Mutating a minibinder against a DOG1 domain-containing protein

The target was a DOG1 domain-containing protein from Artemisia annua, possibly represented here by a single domain.

Target sequence: MKTPMPFCEELTVVAGSPFVRDMMIVKFQREVDVLLLDEGELRKKAKEIRNRVAERDMLLGELEHLAVFDSASQSICELSKLQTQDLTEVASILVNVMKKQTRASELLGVIENLKKLPY

Starting binder sequence: MRKLRRFLRRLERAIERVSRSGSADDRRDLAPELETFLEALKHNSSAGYPITRLIVRVFLRAASAVFD

A model of the two together, with the target as the first chain:
Amino acid sequence: MKTPMPFCEELTVVAGSPFVRDMMIVKFQREVDVLLLDEGELRKKAKEIRNRVAERDMLLGELEHLAVFDSASQSICELSKLQTQDLTEVASILVNVMKKQTRASELLGVIENLKKLPY
Amino acid sequence: MRKLRRFLRRLERAIERVSRSGSADDRRDLAPELETFLEALKHNSSAGYPITRLIVRVFLRAASAVFD
């Protein structure tokens, strides 16, 4: 797990007191709270796109049966392009979510270690 | 196209590891696989219909593993 600063030794020197340690914990917890809120909004957006992609995939499956008609072939091409665009966007959202989860996990680890500092 | 299918299989295996174990290491390793797949997908923006159907199926599993 990566921390934003050299861990126990410098944290002990910087904190110096239970009051400063508690202030550092509050600061890091606030960042965690923002990361979790941002993750929640990204999850909502990804769910909307996932639903759209799933519905479009069903439509593409039905249009395949009609592919002998020229109009169906053009529709298949256009819907496939929209699928690629949406999949690209959701993949970007998933990467962003996992980065926020990782950062939040790292900060929660730092908070736990601050709570363990001997005074 | 052959590279895209290879990256898709790598991504699918990473998703299966997350679904089975859920370990922090498996979740950490999923992000670079998604990044690799995303770059391959952008490079193949005109991917044809059959590969698009396969990508959707794998991706819905990936989203479920991460979000659900």

All structures and changes in binding described here were predicted by computation, and none was measured.

The first candidate was Ser45Gly, in a binder loop where the serine only grazed target Thr84. The mutation was predicted to be neutral, and the starting design remained the reference, the design each candidate had to beat. Glycine stayed in equally faint contact with Thr84, so the serine hydroxyl probably contributed little.

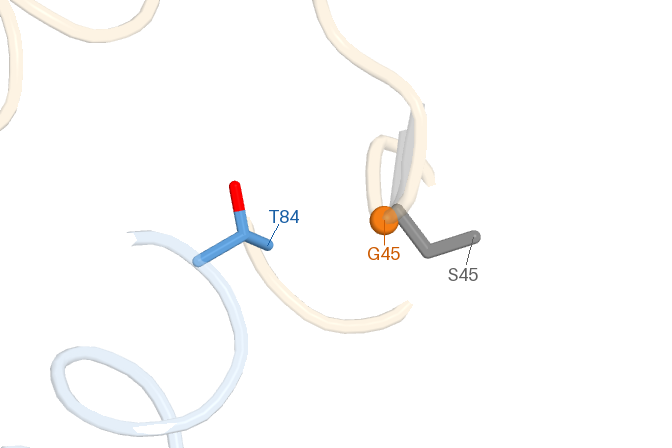
Ser45Gly beside target Thr84, with the old side chain in gray, the new one in orange and target residues in blue. The close-ups each come from a single predicted structure, whose polar contacts are dashed; only those that persist from model to model count as bonds in the text.

Phe59Tyr added a hydroxyl to a ring on the binder's third helix that lay against target Leu87, Val90, Ala91 and Leu94. This candidate was predicted to bind far more weakly and was dropped. It could not be placed reliably on the target, so its contacts are unknown. Plausibly this nonpolar patch offered neither room nor a hydrogen-bond partner for the hydroxyl.

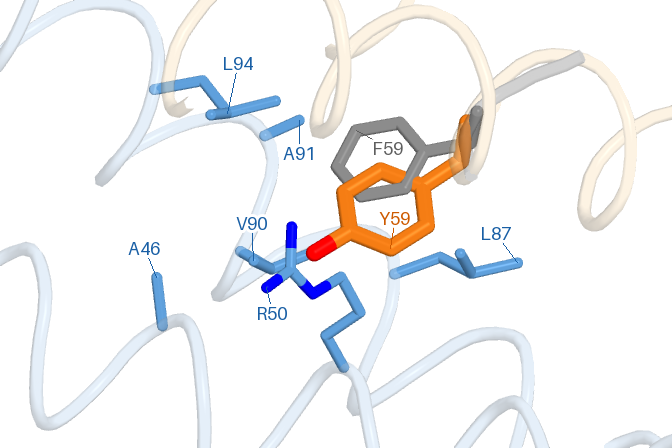
Phe59Tyr with target Ala46, Arg50, Leu87, Val90, Ala91 and Leu94.

On the binder's second helix, Leu30Ile altered a residue that rested against target Met98. It ranked lower than the reference and gave no trustworthy model of the complex. Isoleucine is just as hydrophobic as leucine but branches next to the backbone, which may have suited the helix or the approach to Met98 less well.

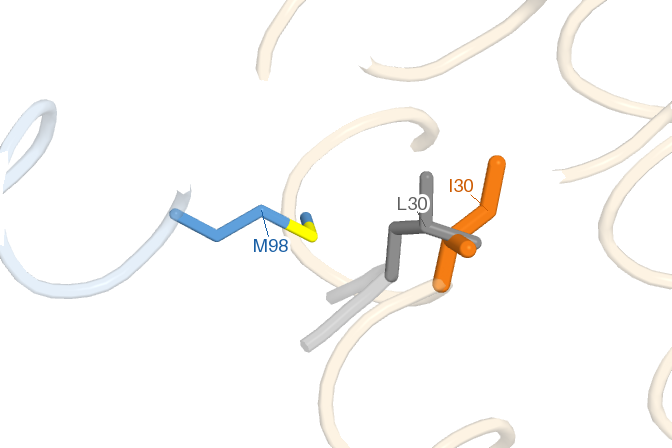
Leu30Ile with target Met98.

Phe67Tyr came next, near the end of the binder's third helix. The phenylalanine touched target Arg43, Ala46, Leu94 and Val97 and shared a backbone hydrogen bond with Arg43. The mutation was computed to be unfavorable, and the binding mode became uncertain. A polar tip may have been hard to accommodate among these largely nonpolar contacts.

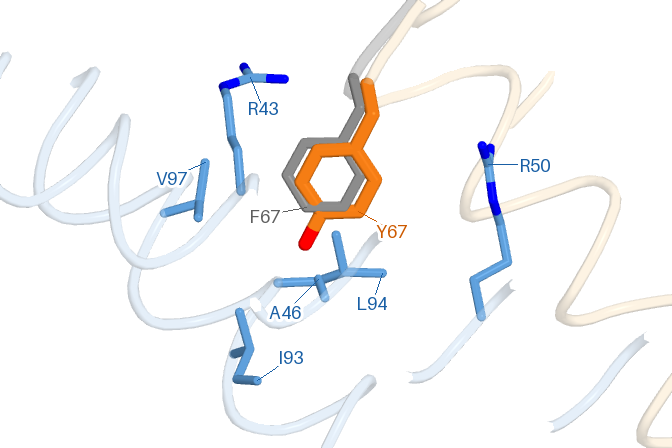
Phe67Tyr with target Arg43, Ala46, Arg50, Ile93, Leu94 and Val97.

Phe67Trp replaced the same binder ring, with its contacts to target Arg43, Ala46, Leu94 and Val97, by a larger one. It was predicted to be deleterious, again without a dependable placement. Tyrosine and tryptophan both add bulk and a polar group, so either property could explain the apparent preference for phenylalanine, which stayed.

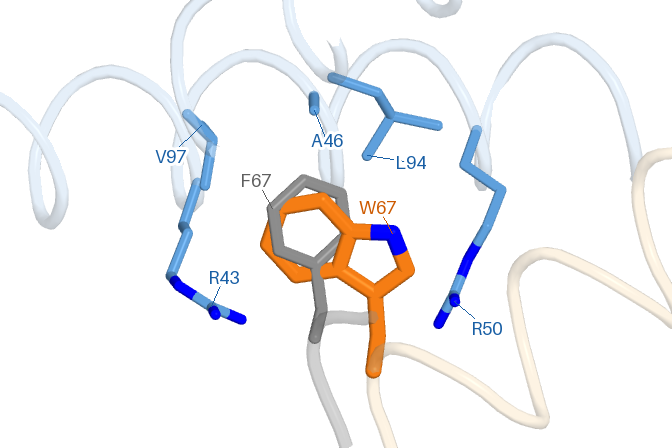
Phe67Trp with target Arg43, Ala46, Arg50, Leu94 and Val97.

Arg53Met removed a charge from the binder's third helix, where the arginine leaned on target Asp57 and formed a salt bridge with it. The candidate ranked far lower, and no clear binding mode emerged. Methionine keeps a long, flexible side chain but cannot donate a hydrogen bond, so the likely cost was the loss of a polar partner for the aspartate.

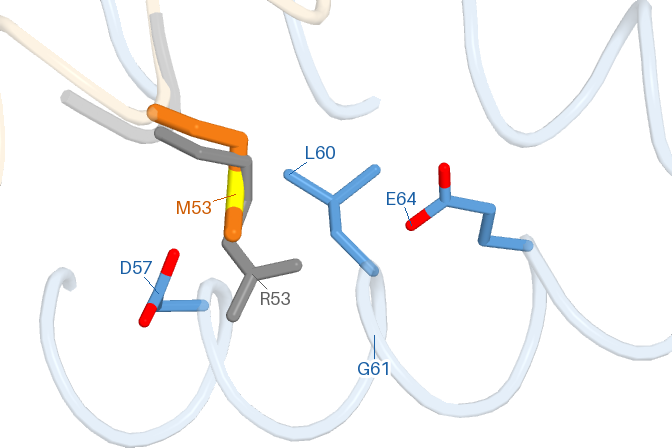
Arg53Met with target Asp57, Leu60, Gly61 and Glu64.

One position earlier in the binder, Thr52Ala shortened a side chain that touched target Gln83. Weaker binding was predicted, and the threonine was retained. The modelled complex was too uncertain to inspect, but alanine may simply have been too small to maintain the contact.

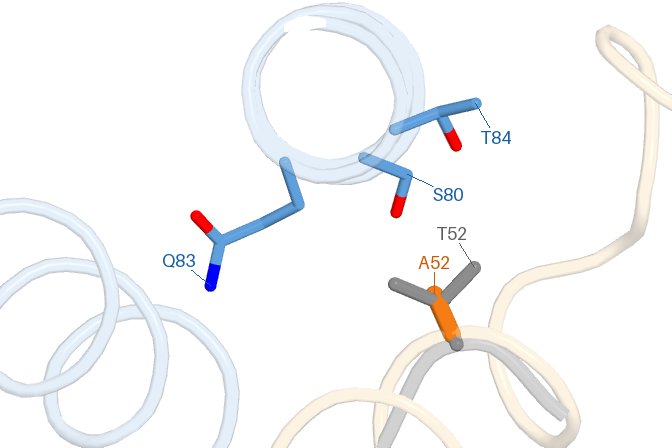
Thr52Ala with target Ser80, Gln83 and Thr84.

Leu38Pro fell within the binder's second helix, where the leucine sat against target Thr88, Ala91 and Ser92. It was computed to be unfavorable and yielded no reliable arrangement of the two chains. Proline lacks both leucine's reach and the backbone NH that a helix relies on, so it probably disturbed the contact and the helix carrying it.

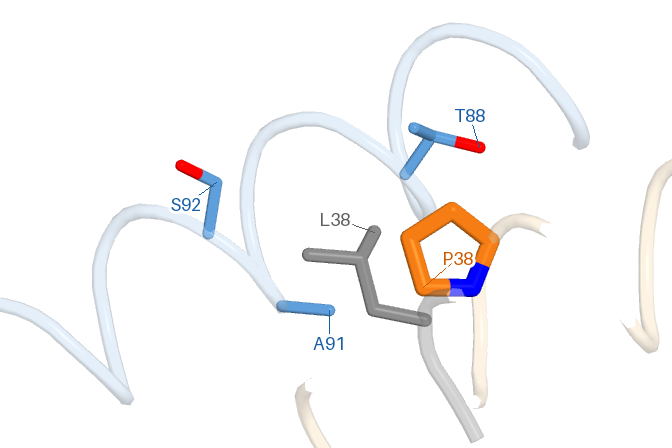
Leu38Pro with target Thr88, Ala91 and Ser92.

Phe59Leu put an aliphatic side chain in place of the binder ring facing target Leu87, Val90, Ala91 and Leu94. This candidate was predicted to bind far more tightly and became the reference. The leucine touched only Leu87 and Ala91. Elsewhere, binder Leu34 lost target Met98, binder Lys42 lost target Thr88, and binder Tyr49 gave up its hydrogen bond to the backbone of target Leu60. Those losses do not explain the gain. Taken with the tyrosine result, it suggests that a smaller, wholly nonpolar residue let the helices sit together more comfortably.

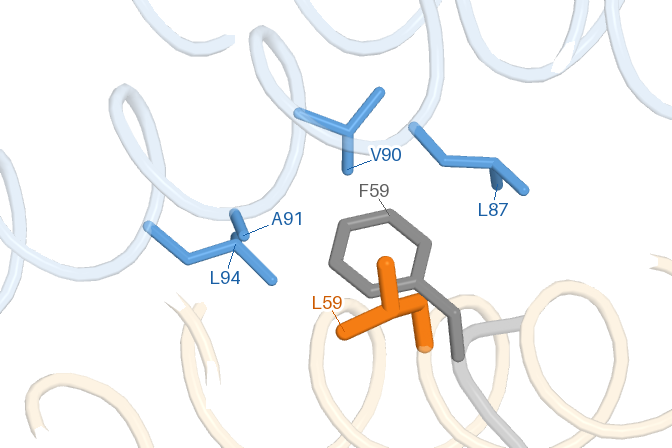
Phe59Leu with target Leu87, Val90, Ala91 and Leu94.

With Leu59 now in place, Ser46Asn changed a binder loop residue that had no persistent contact with the target. It ranked level with the reference and was not adopted. Asparagine did not engage the target either, as one might expect when one small polar residue replaces another outside the contact surface.

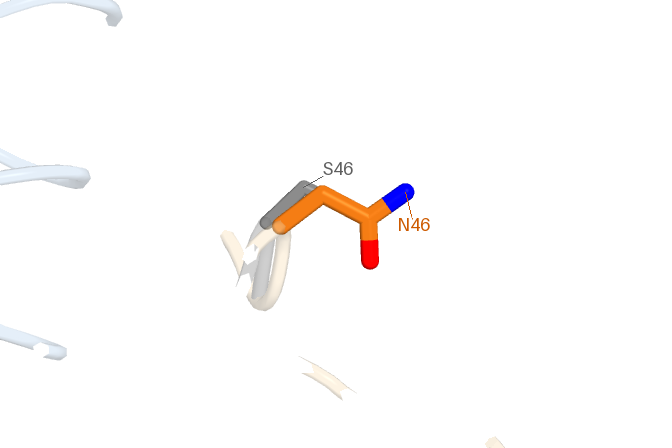
Ser46Asn, with no target residue near enough to be drawn.

Val66Ile enlarged a residue on the binder's third helix that, in the reference, touched target Leu94, Val97 and Met98 and shared a backbone hydrogen bond with target Gln101. The prediction was neutral, so valine stayed. Isoleucine preserved all these interactions, and binder Thr52 picked up a contact with target Leu87. The site apparently had room for the extra carbon but little use for it.

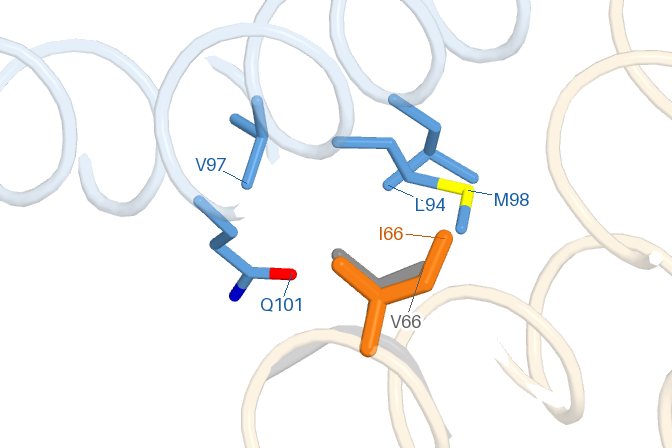
Val66Ile with target Leu94, Val97, Met98 and Gln101.

Leu34Lys introduced a charge on the binder's second helix, where the leucine met target Leu94 and Val95. It was computed to be strongly unfavorable. The lysine made no lasting contact and the binder shifted, with its Leu30 and Ala31 leaving target Met98 and its Glu35 leaving target Val95. New interactions, including binder Tyr49 with target Ile76 and a salt bridge from binder Arg53 to target Glu64, did not compensate. Most likely the hydrophobic patch could not bury a charge, and this part of the helix moved away.

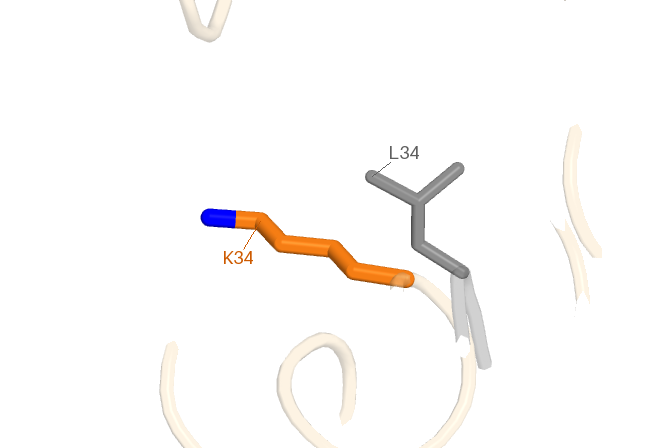
Leu34Lys, with the old binder superimposed on the new pose and no target residue close enough to show.

Next door, Glu35Lys reversed the charge of a binder residue that touched target Val95. The candidate ranked about the same as the reference, which was kept. The lysine lost that contact and lay near the like charge of target Lys99, with no evident penalty. The glutamate had formed a salt bridge with Lys99 in the starting design but no longer did in the reference, so there was perhaps little to lose.

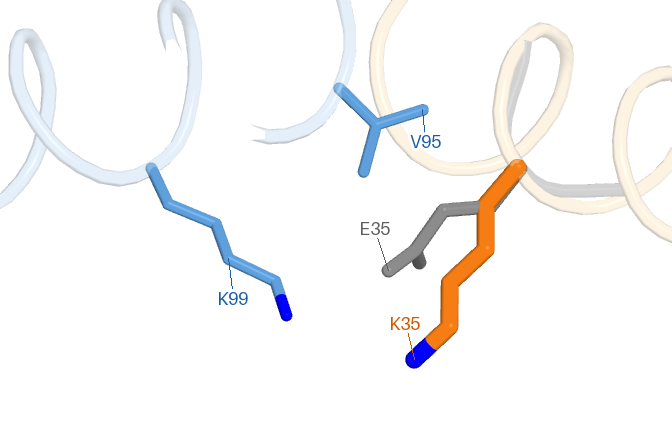
Glu35Lys with target Val95 and Lys99.

Ala62Asn placed a larger, polar side chain on the binder's third helix, where the alanine just brushed target Leu94. Much weaker binding was predicted. The asparagine found no stable contact, while binder Leu59 came away from target Leu87 and Ala91, and binder Leu34 from target Val95. Binder Tyr49 and Arg53 gained polar interactions with target Glu64, but the candidate was still discarded. Alanine had probably mattered by being small enough to let its hydrophobic neighbors reach the target.

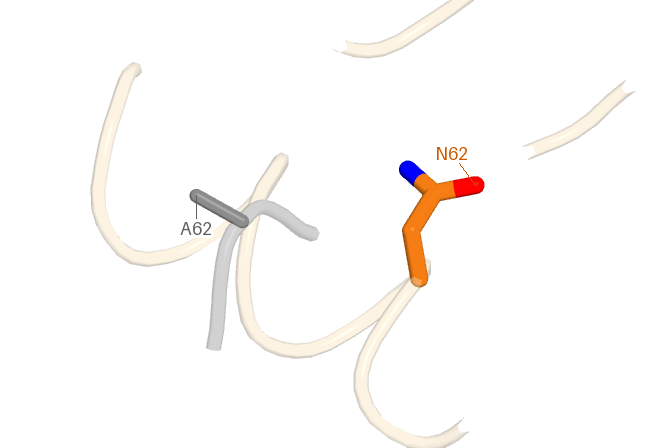
Ala62Asn, with the old binder overlaid on the new pose and no target residue within drawing range.

Arg53His changed the binder arginine that, in the current reference, made only marginal contact with target Asp57. It was predicted to be neutral and was not carried forward. Histidine lay against Asp57 and hydrogen-bonded to it, and binder Val56 also came into contact with that aspartate. Set beside the methionine result, this suggests that a hydrogen-bond donor can suffice here, although the two mutations were tested against different references.

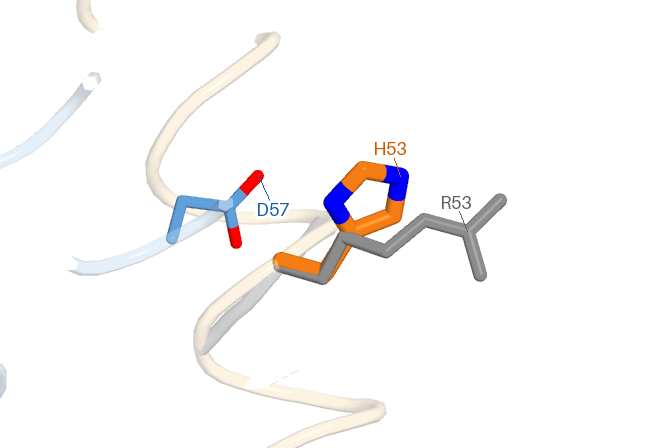
Arg53His with target Asp57.

Ile55Gln swapped a hydrophobic residue for a polar one on the binder's third helix, where the isoleucine contacted target Leu87. The mutation was computed to be unfavorable. Glutamine did not hold on to the target, binder Leu34 lost target Val95, and binder Tyr49 lost target Leu60 and Glu64. Binder Ile51 reached Leu87 instead, among other new contacts, but the reference stood. An amide was presumably a poor replacement for nonpolar cover over that leucine.

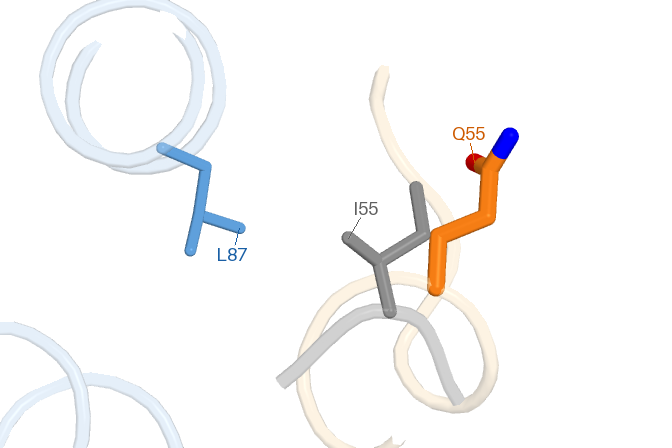
Ile55Gln with target Leu87.

Ala47Tyr put a large ring in the binder loop, where the alanine was only just within reach of target Ser80 and Thr84. Predicted binding was essentially unchanged, so alanine stayed. The tyrosine lay against Thr84 and shared a backbone hydrogen bond with it, and binder Ser46 met target Lys81. However, binder Leu34 lost target Leu94 and Val95, and binder Leu41 lost target Leu87. Gains at the loop seem to have been offset along the second helix.

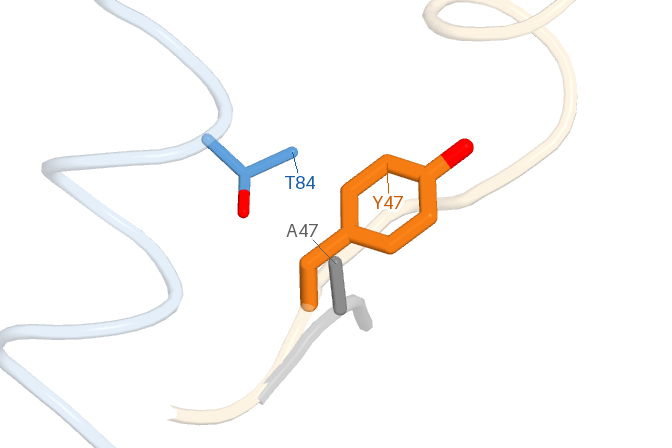
Ala47Tyr with target Thr84.

Leu60Asp introduced a negative charge on the binder's third helix, where the leucine had rested against target Arg50. It was predicted to be beneficial and became the reference. The aspartate formed a salt bridge with Arg50. Leucine could offer the arginine only nonpolar contact, whereas a carboxylate complements its charge, which probably accounts for the improvement.

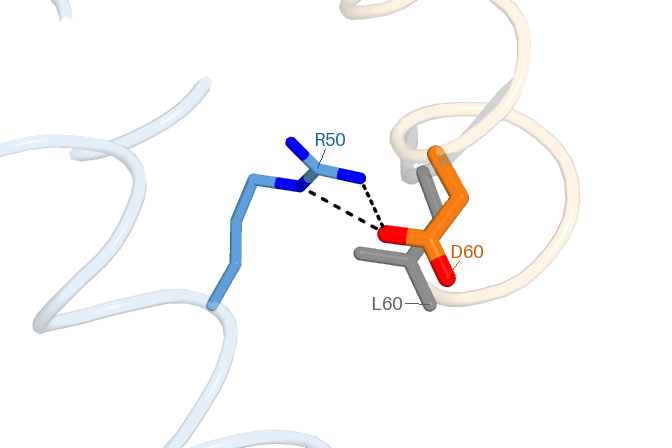
Leu60Asp with target Arg50.

The best design overall therefore carried Phe59Leu + Leu60Asp. It ranked far higher than the starting design, and its interface was predicted with confidence.

Final binder sequence: MRKLRRFLRRLERAIERVSRSGSADDRRDLAPELETFLEALKHNSSAGYPITRLIVRVLDRAASAVFD

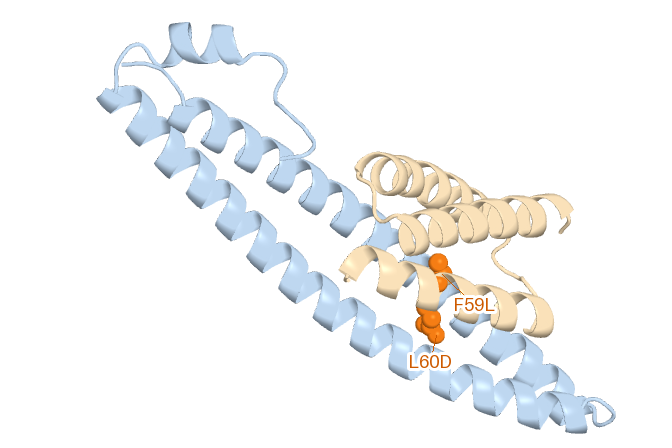
The whole final complex, with the target in pale blue, the binder in pale orange and the side chains that differ from the start as orange spheres.

For this target, the predictions favored a binder that covers the hydrophobic helical face running through Leu87, Val90, Ala91, Leu94, Val95, Val97 and Met98 with closely fitting nonpolar side chains. The binder's second helix did this mainly with Leu30, Leu34, Leu38 and Leu41, and its third with Ile55, Val56, Leu59, Val66 and Phe67, although positions 41 and 56 were never varied. Leucine was preferred to an aromatic ring at 59, and phenylalanine to the larger aromatics at 67. Position 62 did best as a small alanine, while 66 accepted valine or isoleucine.

Beside that face, the predictions favored polar partners for the target's charges: an aspartate at binder position 60 for target Arg50, and a hydrogen-bond donor, arginine or histidine, at 53 for target Asp57. Threonine was preferred to alanine at 52, opposite target Gln83. The mutations tried at binder position 35 and in the loop at 45 to 47 made little difference. The changes predicted to be worth avoiding were charged or polar groups at binder positions 34, 55, 59 and 62, a nonpolar residue at 53, isoleucine at 30 and a proline in the second helix.